The target was a protein of the DUF2815 family. The binder, an antibody Fv, engaged a site made up mostly of loops and strands, including a segment near the target's N-terminus.

Target sequence: MARSADIKAPLARLAFTDSLFKPQERDNGKKQWGCSLLWPKGTDLSALEKAAVDAAVEEWGDKAAQMIKDKLIHSPFLDGDGPQGKNKETGKEHMGFPGHRFIRVISGEEYRPKLVNRQVLPITDKADCASGMLAYAVVNAFTWENKEKGKGISFGVSMIQVAKDDGVRLGGSGGGGNPEQFFEKIEDAGDAPDTTKSGAGAAGLFE

Starting design: VH: QITLKESGPTLVKPTQTLTLTCTVSGFSLTKYQVHWIRQPPGKALEWLGVILGDGETFYNAAFMSRLTITKDNSKNQVVLTMNNMDPVDTATYYCARSATGPHHLDYWGQGTLVTVSS VL: DIQMTQSPSSLSASVGDRVTITCKASQDLLEFVAWYQQKPGKAPKLLIYDASKLQTGVPDRFSGSGYGTDFTFTISSLQPEDIATYFCQQDVSFNQTFGQGTKLEIK

A model of the two together, with the target as the first chain:
């Protein structure tokens, strides 16, 4: 497993933030902390794309970029208008996901992400870090390989700073929905995320 | 083996600029964070700031107006610059590393005492 | 800012004694407290992180516990080489703060 340097993600809209306060069980019985980070389509995510490519190159060498282009590596970048932007059981769109690109950010049970407010003070109350709030996150890309799913890239999260509450709230009742949506497989067939069309570097490799 | 070592002047006059260099070995500055911490004689440790793998910096608000942290990944060096030194800035200065995000400091340099006096 | 109040400020104990040092935070830190050992003229050394997790290579006579605002560091059987100053630290945010330290001496 290879891992990129830490980066500060662009200001994102938070989703599924209950998993920042209680780790969710995965299919294999392991638990993870996490949430989703959302950006309007067209947002410059080139720093995140570069981090993903850096991790892939470290793991798979100079062929990594071609493997990504050929879709042999599951992308961490997801389309809010696609299947991952919908509840699997009901088919309903997740509030706030249409028109957005997103990533899922995770941390293993042993490494609880740190949550801080605008004053860099700890957040311990869910009401102060709610779905729909705007935040910065410290993230890194990492590679994985799984016998069933093949090769992929995901994002780890170490810190979230809630930067702004503009009153937007995303649907957040965790009680009625599928609890594993956030922590399911971080890949999906044919789900190349829509991204900003820049011609150089890591940008656009995950289209 | 992971090491950090602080180097620079041990005596600085009031109003001068302090420049300290932390030279690291055994890890990549693109994957780990380096912090600067100081300890005034007989007082608690004070966190000054951190530089992340991508070069982003965070500073203690009390010092941010006169504090700059930079690095050169290829030279394995992290540089602390602190302007307008005052006798109250007399302290032992440490560099230390951490993994991603706000994190405990798993390896420290030996520290260097900087005295600020006429 | 988050204050870390450490007690006692100094203590003397005999080899073989159980030593306990406490750290109280001004805010809820969850588990995000670390403990360091600093011998005279030496760099600090990480012993415990996330309140209770032992750093690799640290003897198991060192332990930590606590959650929220009250944290405890324990040496189960004091050894002569444990003479040092011990610090707690919060790392819930980048703006880290430290306790004032506890100087441990052998009787």
């Amino acid at each position: 497993m290879a891992r990129s340097a830490d980066i500060k993600a662009p200001l994102a809209r938070l989703a599924f933030t209950d998993s920042l306060f209680k780790p969710q069980e995965r299919d294999n019985g392991k638990k993870q902390w996490g949430c989703s980070l959302l950006w309007p389509k067209g947002t410059d995510l080139s720093a995140l794309e570069k981090a993903a490519v850096d991790a892939a190159v470290e793991e798979w060498g100079d062929k990594a970029a071609q493997m990504i282009k050929d879709k042999l590596i599951h992308s961490p970048f997801l389309d809010g208008d696609g299947p991952q932007g919908k509840n699997k059981e009901t088919g309903k769109e997740h509030m706030g996901f249409p028109g957005h690109r997103f990533i899922r950010v995770i941390s293993g049970e042993e490494y609880r992400p740190k949550l801080v407010n605008r004053q860099v003070l700890p957040i311990t109350d869910k009401a102060d870090c709610a779905s729909g709030m705007l935040a910065y996150a410290v993230v890194n890309a990492f590679t994985w390989e799984n016998k069933e799913k093949g090769k992929g890239i995901s994002f780890g999260v170490s810190m979230i700073q809630v930067a702004k509450d503009d009153g937007v709230r995303l649907g957040g009742s965790g009680g009625g929905g599928n609890p594993e949506q956030f922590f399911e497989k971080i890949e999906d067939a044919g789900d190349a995320p829509d991204t900003t069309k820049s011609g150089a570097g890591a940008a656009g490799l995950f289209e | 083996q992971i090491t950090l070592k602080e180097s620079g002047p041990t005596l600085v006059k009031p109003t001068q600029t302090l420049t300290l260099t932390c030279t690291v070995s055994g890890f990549s500055l693109t994957k780990y964070q380096v912090h600067w911490i100081r300890q005034p004689p007989g007082k608690a440790l004070e966190w000054l700031g951190v530089i992340l793998g991508d070069g982003e910096t965070f500073y203690n608000a009390a010092f941010m107006s006169r504090l700059t942290i930079t690095k050169d990944n290829s030279k394995n060096q992290v540089v602390l610059t602190m302007n307008n030194m005052d006798p109250v800035d007399t302290a032992t200065y440490y560099c230390a590393r951490s993994a991603t995000g706000p994190h405990h400091l798993d390896y420290w340099g030996q520290g260097t005492l900087v005295t600020v006096s006429s | 800012d988050i204050q870390m109040t450490q007690s006692p400020s100094s203590l003397s104990a005999s080899v073989g004694d159980r030593v306990t040092i406490t750290c109280k935070a001004s805010q809820d830190l969850l588990e995000f407290v670390a403990w360091y050992q600093q011998k005279p003229g030496k760099a600090p050394k990480l012993l415990i992180y996330d309140a209770s997790k032992l750093q690799t290579g640290v003897p198991d006579r060192f332990s930590g516990s606590g959650y929220g605002t009250d944290f405890t560091f324990t040496i189960s059987s004091l050894q002569p080489e444990d003479i040092a100053t011990y610090f707690c630290q919060q790392d819930v945010s980048f703006n880290q703060t430290f306790g004032q330290g506890t100087k441990l001496e052998i009787k």

Residues are numbered sequentially along each chain, not by an antibody numbering scheme. All structures and outcomes were computed rather than measured, with each effect judged from a prediction of the interface.

In the starting model, the heavy chain lay against target Asp6, Ile7 and Lys8, formed a salt bridge to Glu58 on a target helix, and reached target Lys114 and Met159 through CDR-H3. The light chain covered target residues between Glu110 and Thr124, including the basic pair Arg112 and Lys114.

## Heavy-chain Lys31→Asn

Heavy-chain Lys31, in CDR-H1, provided the salt bridge to target Glu58. Replacing it with asparagine was predicted to weaken binding, so the starting design remained the running best. The variant could not be placed reliably on the target, but a short, neutral amide would presumably have given up the charge pairing.

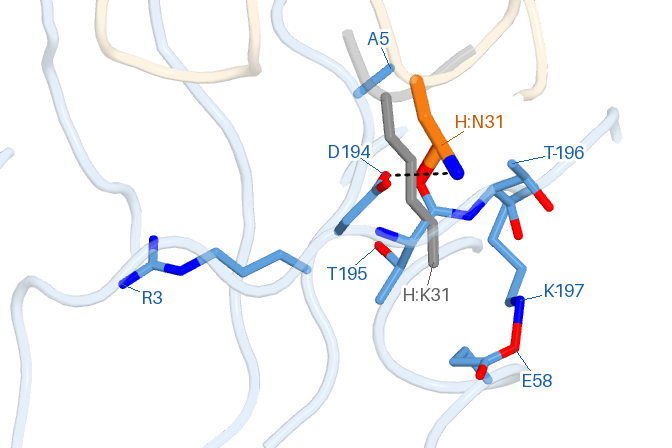
Heavy-chain Lys31→Asn near target Arg3, Ala5 and Glu58, with the old side chain in gray, the new one in orange and target residues in blue. These views use one predicted model apiece and draw its polar contacts as dashes; the text goes by what most predictions agree on, which may be fewer bonds.

## Light-chain Leu30→Phe

In CDR-L1, light-chain Leu30 rested against target Arg112 and Thr124. Phenylalanine gave a predicted gain and was carried forward. The ring kept both partners, and elsewhere heavy-chain Asp54 acquired a hydrogen bond to the backbone of target Lys8. The Fv may have settled more favorably, although the unchanged local contacts did not reveal why.

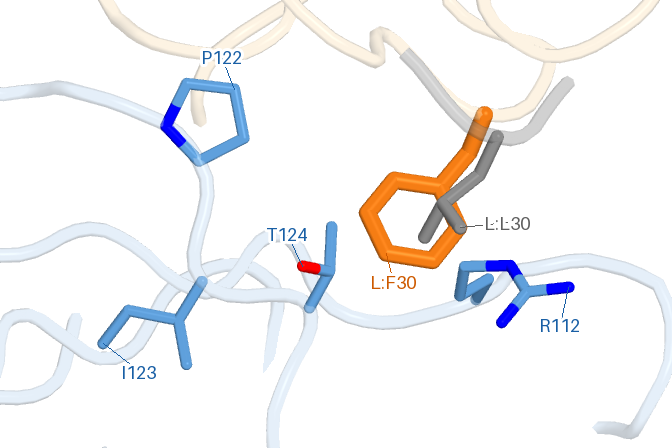
Light-chain Leu30→Phe with target Arg112, Pro122, Ile123 and Thr124.

## Heavy-chain Leu52→Tyr

Heavy-chain Leu52, in CDR-H2, had no consistent contact with the target. The tyrosine variant was a far poorer predicted binder, and leucine stayed. No dependable binding geometry emerged. Possibly the space was too tight for a rigid phenol ring, or leucine helped to shape its own loop.

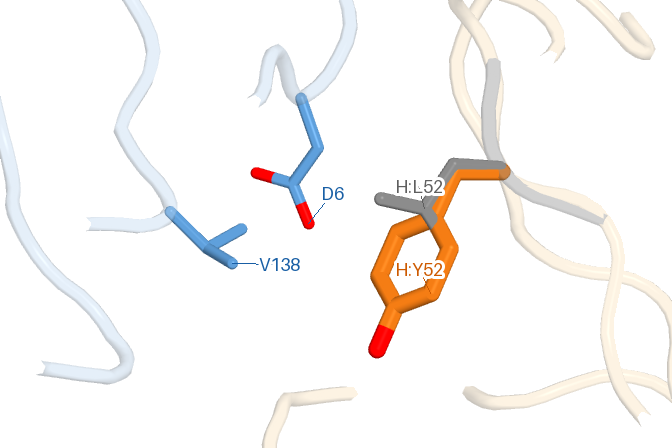
Heavy-chain Leu52→Tyr, overlaid on the earlier design's pose, with target Asp6 and Val138.

## Light-chain Asp91→Trp

Light-chain Asp91, in CDR-L3, held target Lys114 through both a salt bridge and a backbone hydrogen bond. Tryptophan brought a large predicted loss and was not kept. The arrangement of the complex became uncertain, probably because the substitution removed the lysine's countercharge and put a bulky indole in its place.

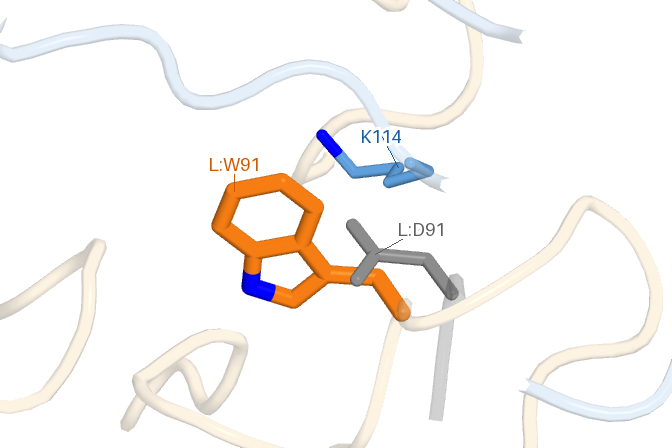
Light-chain Asp91→Trp beside target Lys114.

## Light-chain Val92→Ile

The neighboring light-chain Val92 sat against target Pro122. Isoleucine, only one carbon larger, was predicted to weaken binding sharply, leaving the running best unchanged. There was no trustworthy model of the new contacts, but the result suggested a close fit against the proline ring with little room to spare.

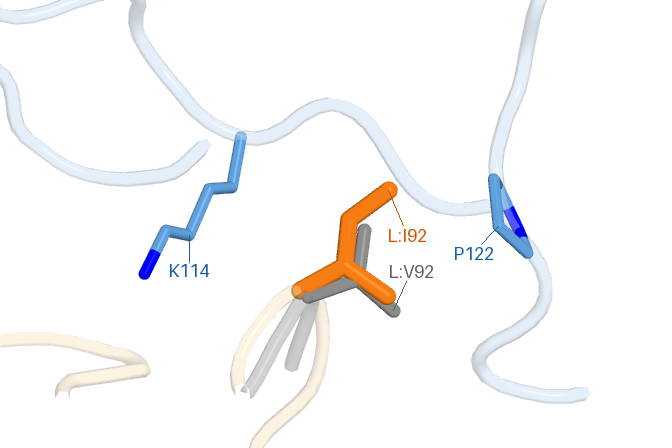
Light-chain Val92→Ile, overlaid on the earlier design's pose, with target Lys114 and Pro122.

## Heavy-chain Gly53→Gln and Asp54→His

These CDR-H2 substitutions came together. Heavy-chain Gly53 only grazed target Ala5 and Asp6, while heavy-chain Asp54 lay against target Ile7 and hydrogen-bonded to the backbone of target Lys8. The pair produced a large predicted loss and was dropped. The Fv had no well-defined placement. Either sacrificing glycine's backbone freedom or adding bulk could have disturbed the loop, and the two substitutions' effects could not be separated.

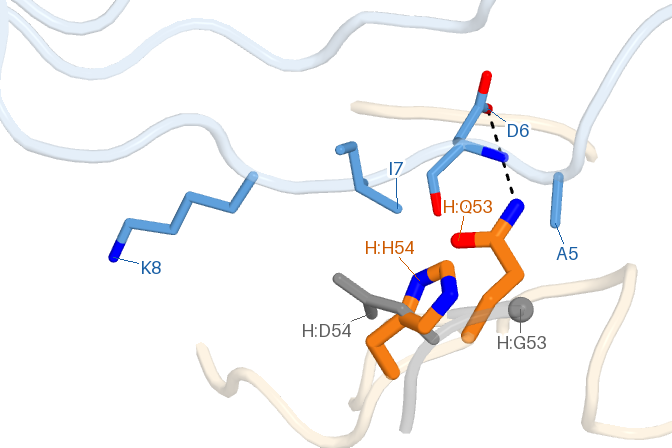
Heavy-chain Gly53→Gln and Asp54→His with target Ala5, Asp6, Ile7 and Lys8.

## Heavy-chain Asp54→Asn

Here heavy-chain Asp54, with its contacts to target Ile7 and Lys8, was changed alone to its amide counterpart. This variant was a much poorer predicted binder, so aspartate remained. No reliable complex was available to explain it. Asparagine is almost the same size but is neutral and swaps a hydrogen-bond acceptor for a donor, which may have matched the target backbone less well.

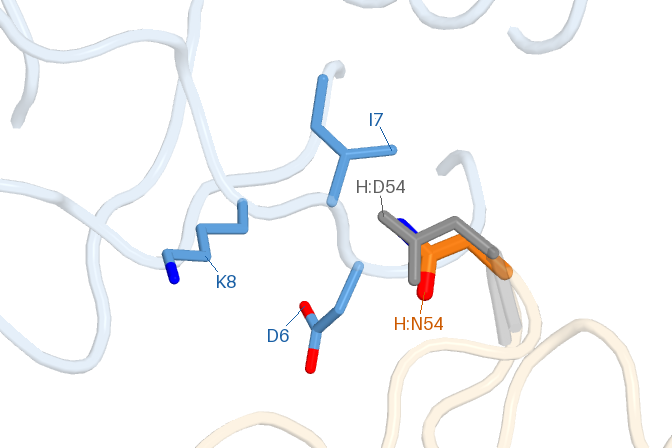
Heavy-chain Asp54→Asn with target Asp6, Ile7 and Lys8.

## Heavy-chain Gln33→Asn

Heavy-chain Gln33, in CDR-H1, made only marginal contact with target Asp6. Shortening it to asparagine was predicted to strengthen binding, and this variant became the running best. The new amide hydrogen-bonded to target Asp6, probably because the shorter side chain positioned it better. Heavy-chain Phe58 also came against target Lys8, while heavy-chain Pro102 lost its packing and backbone hydrogen bond with target Lys114.

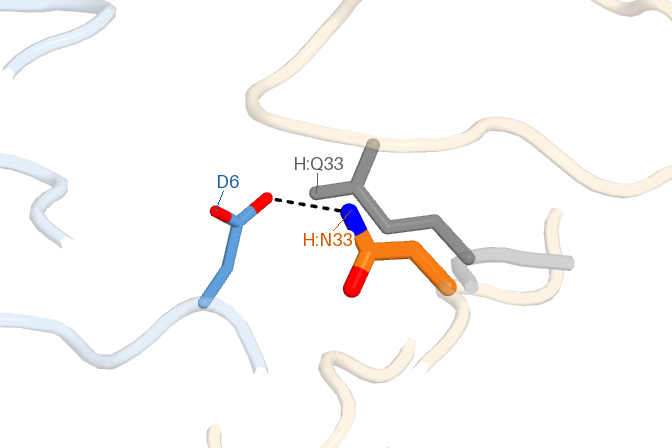
Heavy-chain Gln33→Asn beside target Asp6.

## Light-chain Phe32→Leu

The ring of light-chain Phe32, in CDR-L1, lay against target Arg112 and Lys114. With leucine there, predicted binding fell steeply, and phenylalanine was retained. The variant's contacts could not be assigned with confidence. A flat aromatic face suits long, positively charged side chains, and leucine likely could not supply the same packing or cation–π attraction.

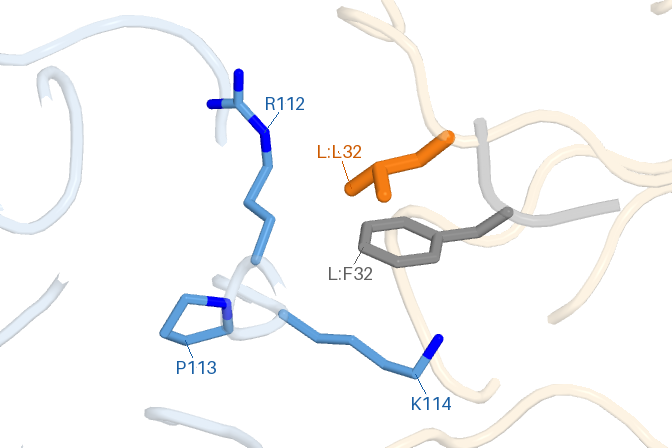
Light-chain Phe32→Leu with target Arg112, Pro113 and Lys114.

## Heavy-chain Glu56→Ser

Heavy-chain Glu56, in CDR-H2, had begun with a salt bridge to target Lys8, but in the running best it merely leaned on that residue. Serine yielded a predicted gain and was carried forward. It scarcely reached the lysine, and light-chain Ile2 lost contact with target Pro122, so the contacts did not explain the gain. One possibility was relief from the cost of partly burying an unpaired carboxylate.

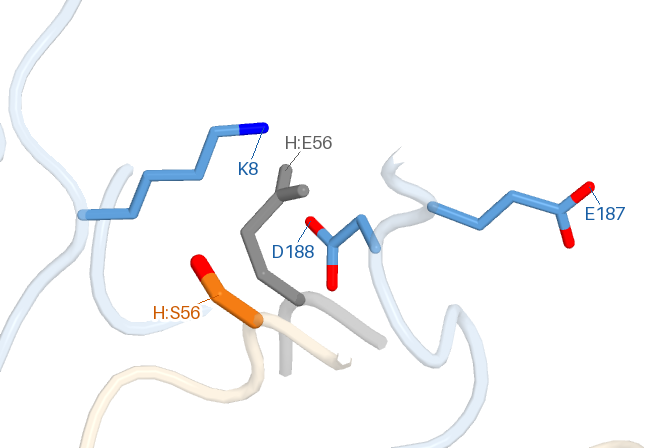
Heavy-chain Glu56→Ser with target Lys8, Glu187 and Asp188.

## Light-chain Phe30→Ile

Light-chain Phe30, still against target Arg112 and Thr124, was next exchanged for isoleucine. Predicted binding was essentially unchanged, and the running best kept phenylalanine. Isoleucine touched the same residues in a shifted pose, in which light-chain Ile2 regained target Pro122 and light-chain Glu31 lost its salt bridge to target Arg112. These changes may have offset each other, and an aromatic ring did not appear essential here.

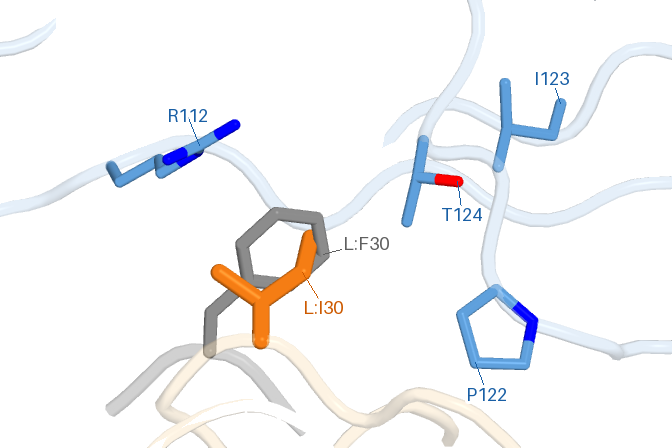
Light-chain Phe30→Ile with target Arg112, Pro122, Ile123 and Thr124.

## Heavy-chain His103→Thr

In CDR-H3, heavy-chain His103 was packed against target Lys114. The threonine variant was a better predicted binder and took over as the running best. Threonine hydrogen-bonded to the lysine, suggesting that a small polar residue suited this spot better than an imidazole ring. In addition, heavy-chain Leu52 now met target Asp6, and heavy-chain Thr100 hydrogen-bonded to the backbone of target Ser4.

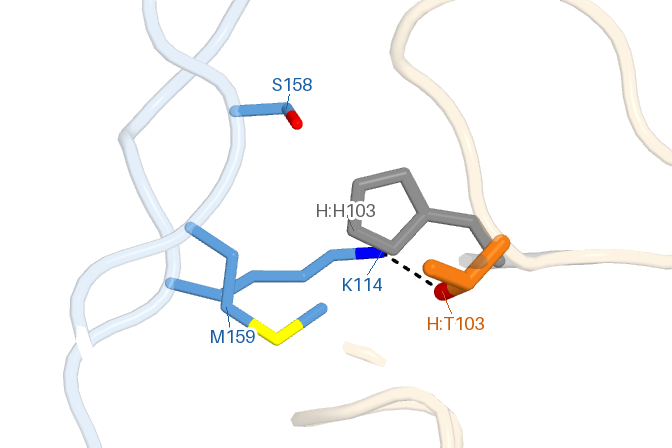
Heavy-chain His103→Thr with target Lys114, Ser158 and Met159.

## Heavy-chain Lys31→Val

By this stage heavy-chain Lys31 was hydrogen-bonded to the backbone of target Arg3 as well as paired with target Glu58. Valine caused a predicted loss and was set aside. It only brushed target Ala5 and Asp6. The newly gained contacts of heavy-chain Leu52 and Thr100 disappeared, as did one between light-chain Gln27 and target Pro122. As with asparagine, the likely cause was the loss of lysine's reach and charge.

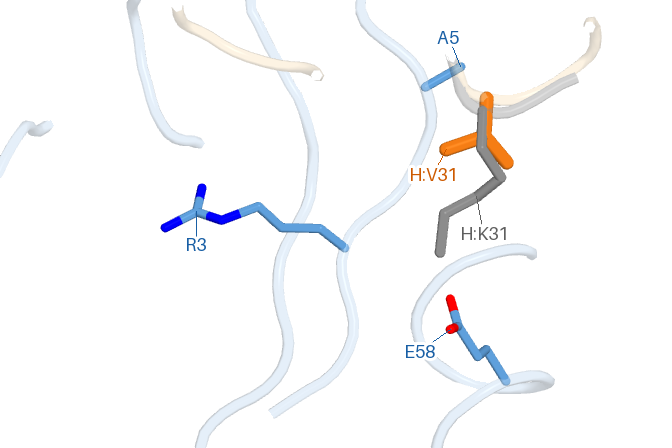
Heavy-chain Lys31→Val with target Arg3, Ala5 and Glu58.

## Light-chain Ser93→Val

Light-chain Ser93, in CDR-L3, lightly touched target Val116, Val120 and Met159. Valine was predicted to weaken binding, so serine stayed. The new side chain did pack against target Val116, Val120 and Leu121, and other nonpolar contacts formed nearby. However, heavy-chain Thr100 lost its hold on target Arg3, Ser4 and Asp6. Closer packing on one side of the site may have come at the expense of the other.

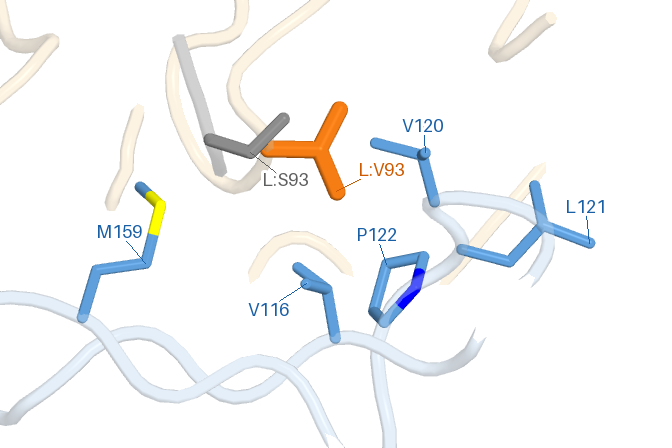
Light-chain Ser93→Val with target Val116, Val120, Leu121 and Met159.

## Light-chain Val92→Gln

Light-chain Val92, the partner of target Pro122, was this time replaced by glutamine. The predicted loss was large, and valine was kept. Glutamine still touched the proline, and only the contact between light-chain Ile2 and target Leu121 disappeared, which hardly accounted for the size of the effect. Together with the isoleucine variant, this pointed to a preference for valine's compact shape.

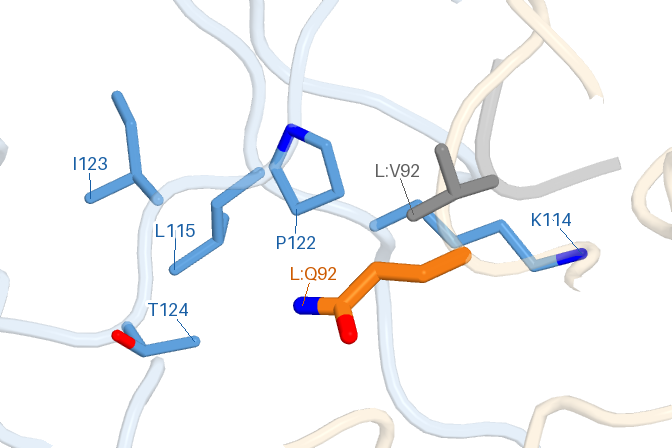
Light-chain Val92→Gln with target Lys114, Leu115 and Pro122.

## Heavy-chain Asp54→Ser and Thr100→Ile

Heavy-chain Asp54 still contacted target Ile7 and the Lys8 backbone. Heavy-chain Thr100, in CDR-H3, lay against target Arg3, Asp6 and Asn140 and hydrogen-bonded to the backbone of target Ser4. Changing them to serine and isoleucine, respectively, was predicted to strengthen binding and gave a new running best.

Serine stayed against target Ile7 but bonded to the backbone of target Asp6 instead. Isoleucine packed against target Arg3, Ser4 and Asn140 without the former hydrogen bond, and heavy-chain Leu52 also reached target Ile7. A small hydroxyl beside the backbone and added nonpolar surface could both have helped, but neither substitution was tested alone.

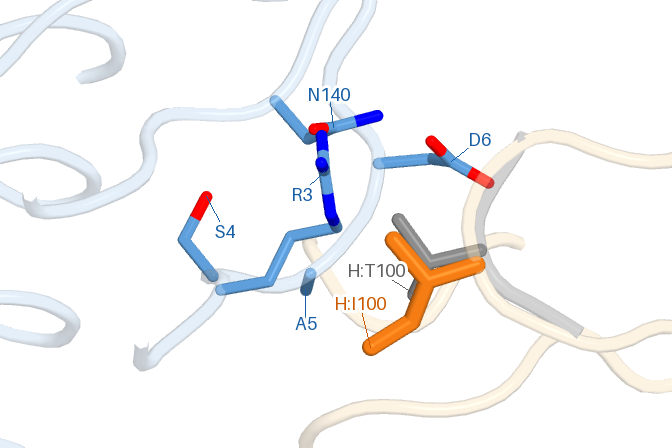
Heavy-chain Thr100→Ile with target Arg3, Ser4, Ala5, Asp6 and Asn140.

## The best design

That last variant was the best overall, a far better predicted binder than the start, with a confidently modelled interface. It carried light-chain Leu30→Phe and heavy-chain Gln33→Asn, Asp54→Ser, Glu56→Ser, Thr100→Ile and His103→Thr.

Final design: VH: QITLKESGPTLVKPTQTLTLTCTVSGFSLTKYNVHWIRQPPGKALEWLGVILGSGSTFYNAAFMSRLTITKDNSKNQVVLTMNNMDPVDTATYYCARSAIGPTHLDYWGQGTLVTVSS VL: DIQMTQSPSSLSASVGDRVTITCKASQDLFEFVAWYQQKPGKAPKLLIYDASKLQTGVPDRFSGSGYGTDFTFTISSLQPEDIATYFCQQDVSFNQTFGQGTKLEIK

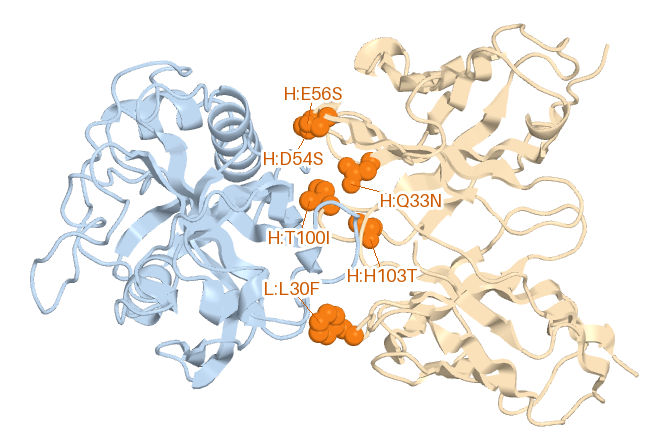
The whole final complex, with the target in pale blue, the binder in pale orange and side chains that differ from the start as orange spheres.

## What the predictions favored

Around target Arg112 and Lys114, the predictions favored a combination of acidic, aromatic and small polar side chains. Light-chain Asp91 supplied the lysine's countercharge, heavy-chain Thr103 gave it a hydrogen bond, and light-chain Phe32 lay against both basic residues. Light-chain Glu31 and Tyr67 also engaged the arginine, though neither was varied. Nearby, target Pro122 was best matched by a compact valine at light-chain position 92, while light-chain position 30 accepted phenylalanine or isoleucine about equally.

Along the target's N-terminal segment, the predictions favored short polar residues, with asparagine at heavy-chain position 33 bonding to target Asp6 and serine at heavy-chain position 56. Heavy-chain Ser54 and Ile100 were favored as a pair. Heavy-chain position 31 did best with a long, positive side chain that could reach target Glu58.

The changes to avoid were removing the charges of heavy-chain Lys31 or light-chain Asp91, losing the ring of light-chain Phe32, and putting asparagine at heavy-chain position 54. The bulkier replacements tried at heavy-chain positions 52 to 54 and light-chain positions 92 and 93 were also all predicted to weaken binding, even when local packing increased.